The target is a heavy-metal-associated domain-containing protein from Rhizobacter sp.

Target sequence: MITFKVRDMFSSRSAGTIVKSVKALDSGARVRVNMETHSVEIEPSWARPDALREAIGKAGFTPGLAKVSPPKPPFASDVDLSLP

Starting nanobody, numbered sequentially: QVQLVESGGGLVQAGGSLRLSCVVSGSISSDYLMGWYRQAPGKQRELVAAIGGAGYANYVDSVKGRFTISKDNAKKTVYLQMNSLKPEDTADYFCNLVDVRIDGDEVWGQGTQVTVSS

The predicted pose of the binder on its target:
């Protein structure tokens, strides 16, 4: 799992733009968004961390560096806007 | 050591305009996010606009179309142009800088008061 802090992701609309850009790069990716922590969690199918960061940047945001962690358990959809 | 100094606050009538400035002193990385936060009495400080080193600007919905964040790299200054001001925009406005490569590393200004009269 690859996590980015996106401090300038202010709304679910911004989150949707980021998800769209990530899935345009890696259509098999699973994406979770936490609006309270401004975090984007990605389980890629093939994309590398630097390509994912670039996709978020091209969506018009300024993400932090990738943090790699163990995969989370599956959730009901490829996009999760729930707050932890 | 990085320091931020805000200016440009004041009293303005509803529908009026103000331009806030935030001057950066010290060295900053190329991989940064600068933002304007505001805090009204009894409320939490909220981010209203941000601009990254690449020049991408983002806004909360309540100010979108009315506020414009911009930067002048030569002057190491970030601006917030506030148009069509409303009484609910009354707050203390703070400039913030974060190096996005370093978790939790933020710098704050002292703030500048904006008061919008009805």

All structures and binding changes here come from computed predictions for each mutant, not from measurements.

If L33->W/Y59->T/R101->L is tested, it should come out far behind the parent, the starting nanobody. In the parent, L33 rests against target R7 and D8, Y59 grazes target F10, and R101 lies on target L65. The mutant cannot be placed reliably on the target. Tryptophan may be too bulky, but no single change can be blamed.

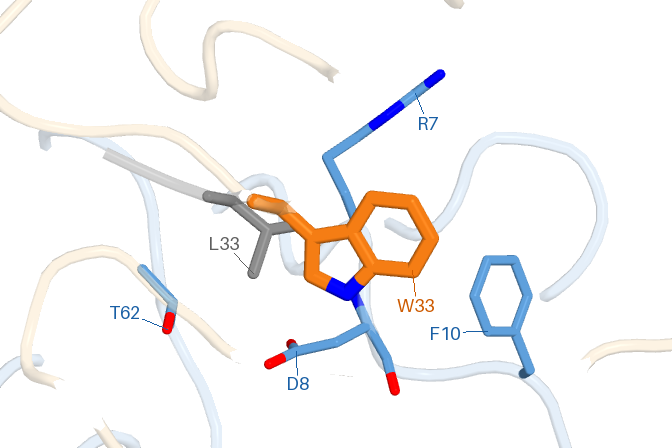
L33->W beside target R7, D8, F10 and T62, with the old side chain gray, the new one orange and target residues blue. Here and below, any dashes link polar atoms that lie close in one sampled model; the discussion ignores those that don't recur across predictions.

One would expect L33->Q/G52->P/V98->I to bind much more weakly than the parent. The mutant alters both L33 and V98, which flank target R7, and puts a rigid proline in CDR2 near target T62. Again no dependable pose emerges, and the three effects cannot be separated.

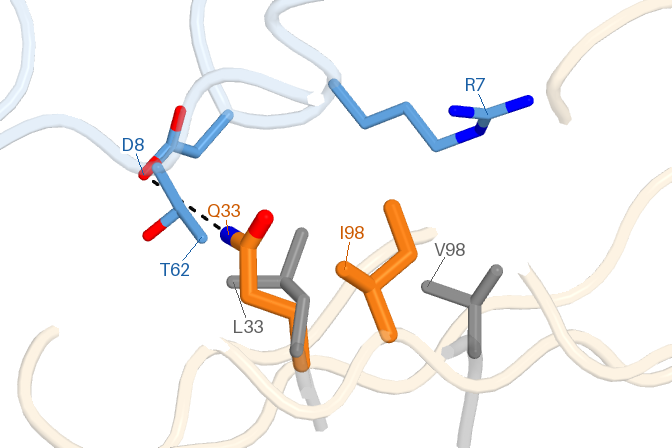
L33->Q and V98->I with target R7, D8 and T62.

Assessed for binding, L33->D is predicted to be far weaker than the parent. This change alone leaves the pose uncertain. Aspartate might pair with target R7, but it gives up leucine's nonpolar surface and brings a negative charge near target D8. The position probably needs hydrophobic packing.

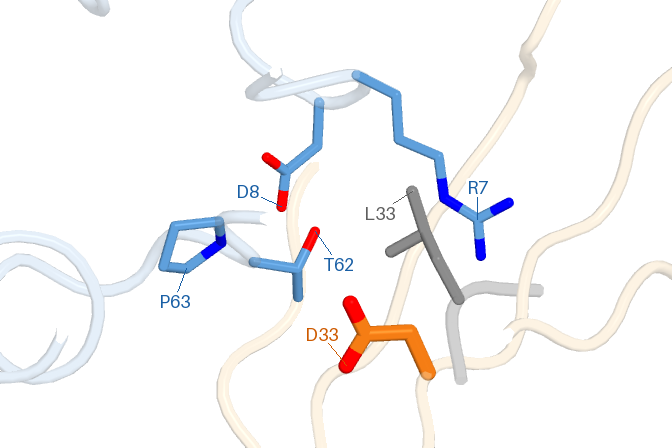
L33->D with target R7, D8, T62 and P63.

Predicted affinity for D103->Q shows no real departure from the parent. CDR3 residue D103 forms a salt bridge with target K67, whereas glutamine leans on target K5 and hydrogen-bonds to R7. Either the new contacts offset the loss or the bridge matters little. The parent stays.

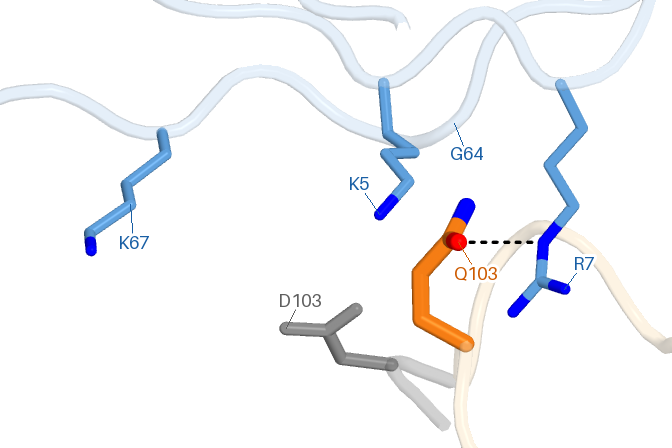
D103->Q with target K5, R7, G64 and K67.

Looking at Y56->R/D103->E/E106->D, the predicted binding verdict is unfavorable. Like the tyrosine, binder R56 contacts target G60, and it adds a hydrogen bond to the target G57 backbone. In CDR3, E103 loses the bridge to target K67, while D106 keeps the one to R7. The cost could lie in either loop.

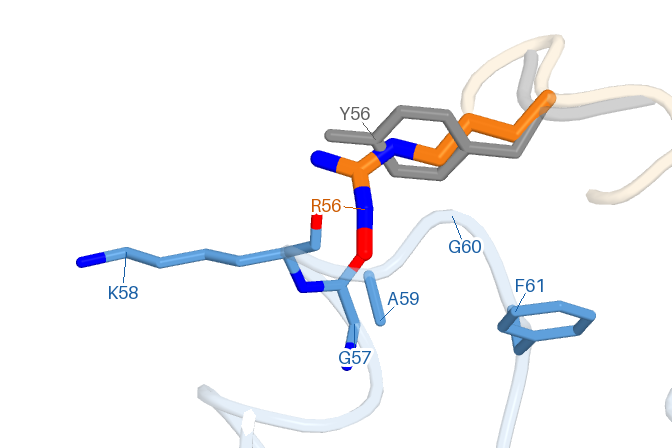
Y56->R with the target stretch from G57 to F61.

V98->D should come out ahead of the parent if tested. Valine in this CDR3 position only touches target R7; aspartate keeps that contact and adds a salt bridge. Placing a negative charge against an arginine already within reach likely explains the gain. This mutant becomes the parent.

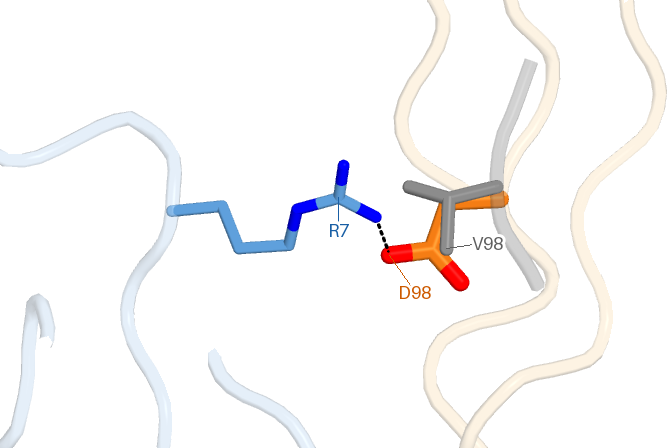
V98->D with target R7.

The Y56->T mutant is expected to bind more weakly than the new parent. Threonine still reaches target G60, so the CDR2 contact survives. Glycine leaves the backbone exposed, however, and a flat aromatic ring plausibly covers it better than a small branched side chain.

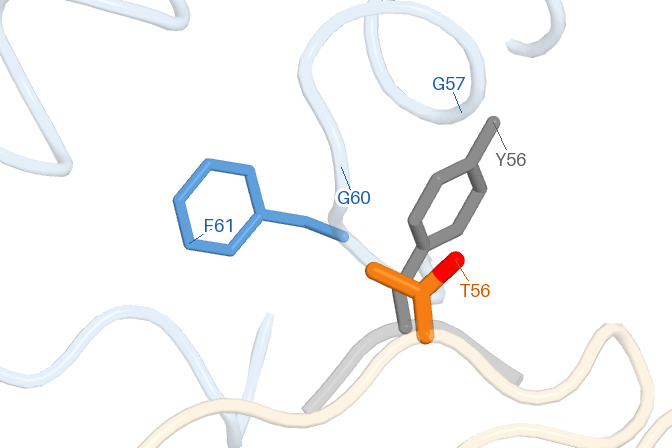
Y56->T with target G57, G60 and F61.

For Y32->L, modelled binding is much weaker than the parent's. CDR1 residue Y32 only brushes target T62, and leucine makes no lasting contact. So small a loss does not explain so large a drop; the ring may instead support the binder's own loops.

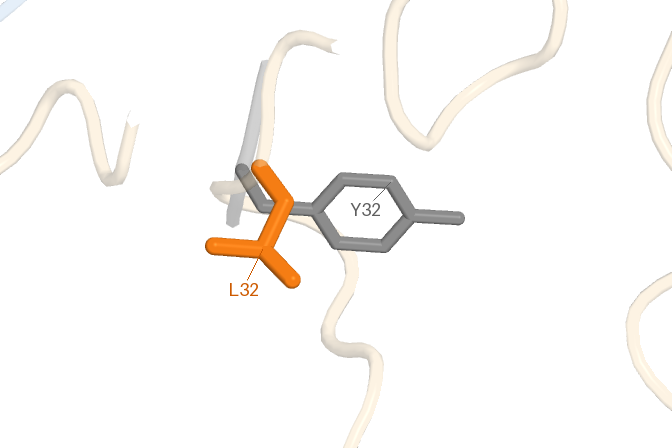
Y32->L, with no target residue near enough to draw.

The affinity prediction for Y56->R alone is a decline from the parent. Arginine again lies against target G60 and hydrogen-bonds to the G57 backbone. The extra bond apparently does not make up for the ring, consistent with the threonine result. This change may also account for some of the earlier triple mutant's loss.

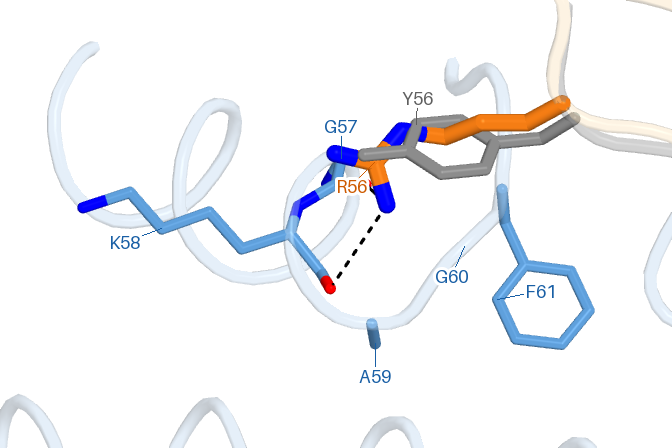
Y56->R alongside target G57, K58, A59, G60 and F61.

With D31->R/L33->K/N96->D, the computed verdict is strongly unfavorable. In the parent, D31 pairs with target R53, L33 contacts target R7, D8 and T62, and N96 just reaches target R7. The mutant has no trustworthy pose. Two new positive charges near target arginines could be repulsive, though neither is tested alone.

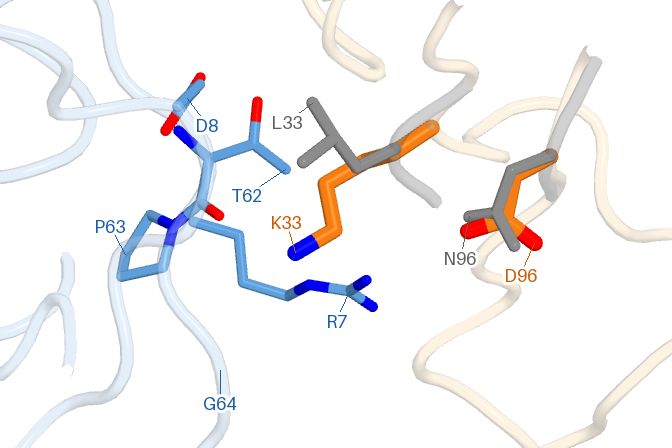
L33->K and N96->D, laid onto the parent's pose, with target R7, D8, T62, P63 and G64.

In a test, Y32->D should fall far behind the parent. Aspartate, like leucine, loses the faint touch on target T62 and finds no other stable partner. Nonpolar and charged replacements both do badly, which suggests a need for the tyrosine itself.

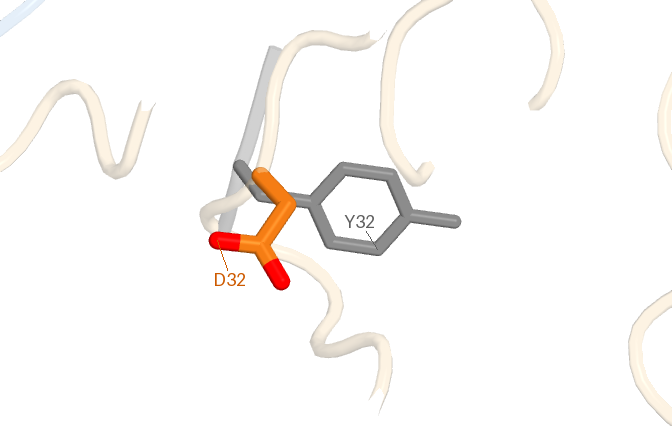
Y32->D, with no target residue within drawing range.

One would expect R101->H/D103->Q/E106->Q to bind more tightly than the parent. H101 retains only a light touch on target L65, Q103 loses the bridge to target K67, and Q106 trades the bridge to target R7 for a glancing contact. Binder V100 shifts from target T62 and P63 to L65, and D98 keeps its bridge to R7 with less packing. These mostly lost contacts do not explain the gain, though CDR3 may settle better with fewer charges. All three changes are carried forward.

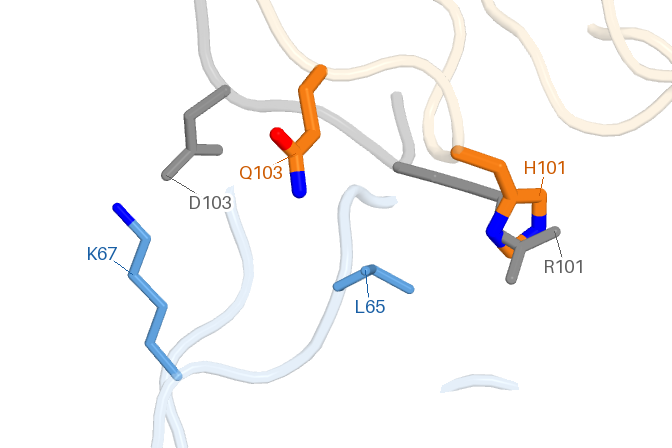
R101->H and D103->Q with target L65 and K67.

When D31->G is assessed, it is predicted to bind far less strongly than this parent. Glycine removes the CDR1 salt bridge to target R53, and binder V100 also loses hold of target L65. The bridge looks like an anchor, although glycine's flexibility could add to the damage.

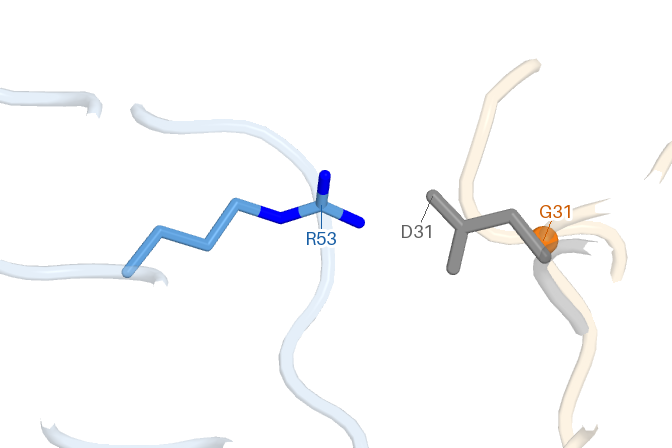
D31->G with target R53.

Computed affinity for Q106->D is about level with the parent's. Aspartate restores a salt bridge to target R7, which glutamine only skims. With binder D98 already paired to that arginine, a second acid may have little to add. Q106 stays.

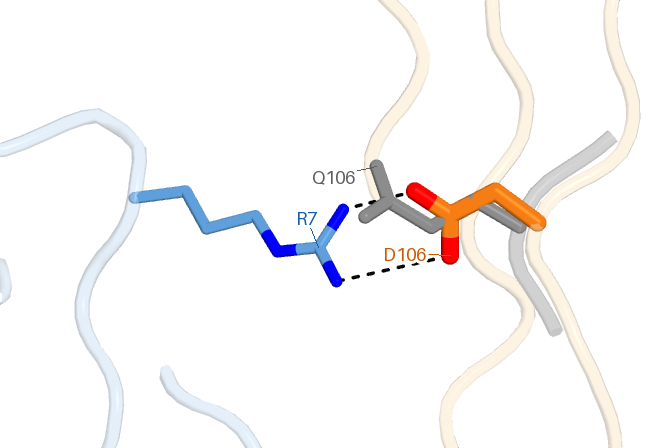
Q106->D with target R7.

For G52->E, the predicted verdict on binding is very unfavorable. CDR2 residue G52 makes slight contact with target T62, and with glutamate the complex cannot be modelled with confidence. As with the earlier proline-containing mutant, there may be no room for a side chain, or the loop may need glycine's backbone freedom.

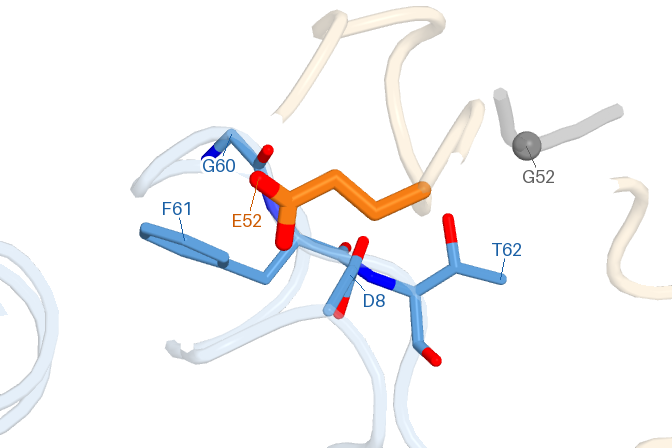
G52->E, laid onto the parent's pose, with target D8, G60, F61 and T62.

If tested, Y32->T should land well behind the parent, by a large margin. The parent's marginal contact with target T62 gives way to an unresolved pose. Three chemically different replacements now point to a structural role for the tyrosine, although the contacts cannot confirm it.

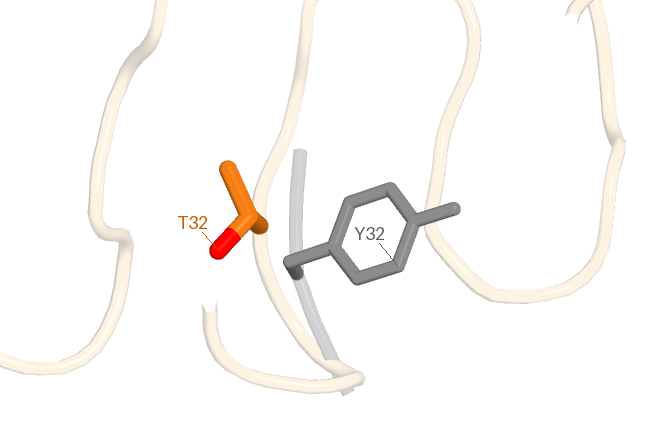
Y32->T, with no target residue close enough to show.

The V100->Y mutant is expected to bind more tightly than the parent. Valine here contacts only target L65. Tyrosine spreads over target P63, G64 and L65 and hydrogen-bonds to the T62 backbone. A broad ring with a polar tip seems well suited to this loop's mix of nonpolar surface and exposed backbone. The change is kept.

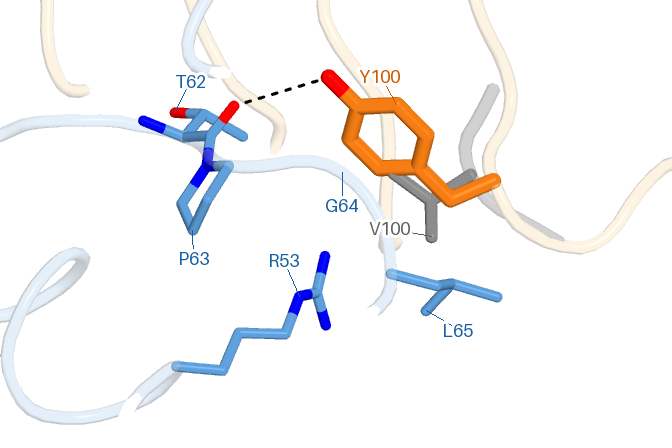
V100->Y with target R53, T62, P63, G64 and L65.

The best design overall carries V98->D/V100->Y/R101->H/D103->Q/E106->Q, all in CDR3. It has a confidently modelled interface and is predicted to bind far better than the starting nanobody.

Final sequence: QVQLVESGGGLVQAGGSLRLSCVVSGSISSDYLMGWYRQAPGKQRELVAAIGGAGYANYVDSVKGRFTISKDNAKKTVYLQMNSLKPEDTADYFCNLDDYHIQGDQVWGQGTQVTVSS

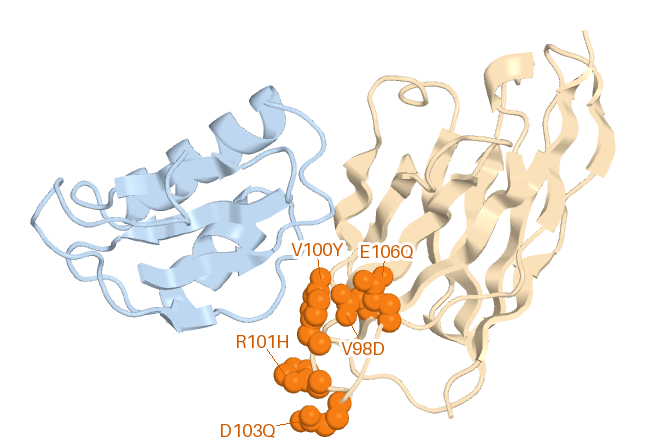
The final complex, target pale blue and binder pale orange, with side chains that differ from the start as orange spheres.

For this target, the predictions favor an acid at each of two arginines: binder D31 for target R53, and binder D98 for target R7. A second acid for R7 appears unnecessary, and Q106 hydrogen-bonds to it in the final model. The bridge to target K67 also looks dispensable. Along the target loop from G60 to L65, tyrosines are favored, with Y56 over G60 and Y100 over P63 to L65.

Binder L33 supplies nonpolar packing beside target D8. Binder L47, N58 and V60 surround target F10, with N58 also hydrogen-bonding to target D8 and the G60 backbone, but these three are never varied. The predictions argue against an acid at binder position 33 or 52, glycine at 31, and threonine or arginine at 56. They also favor keeping Y32, which matters far more than its slight contact suggests.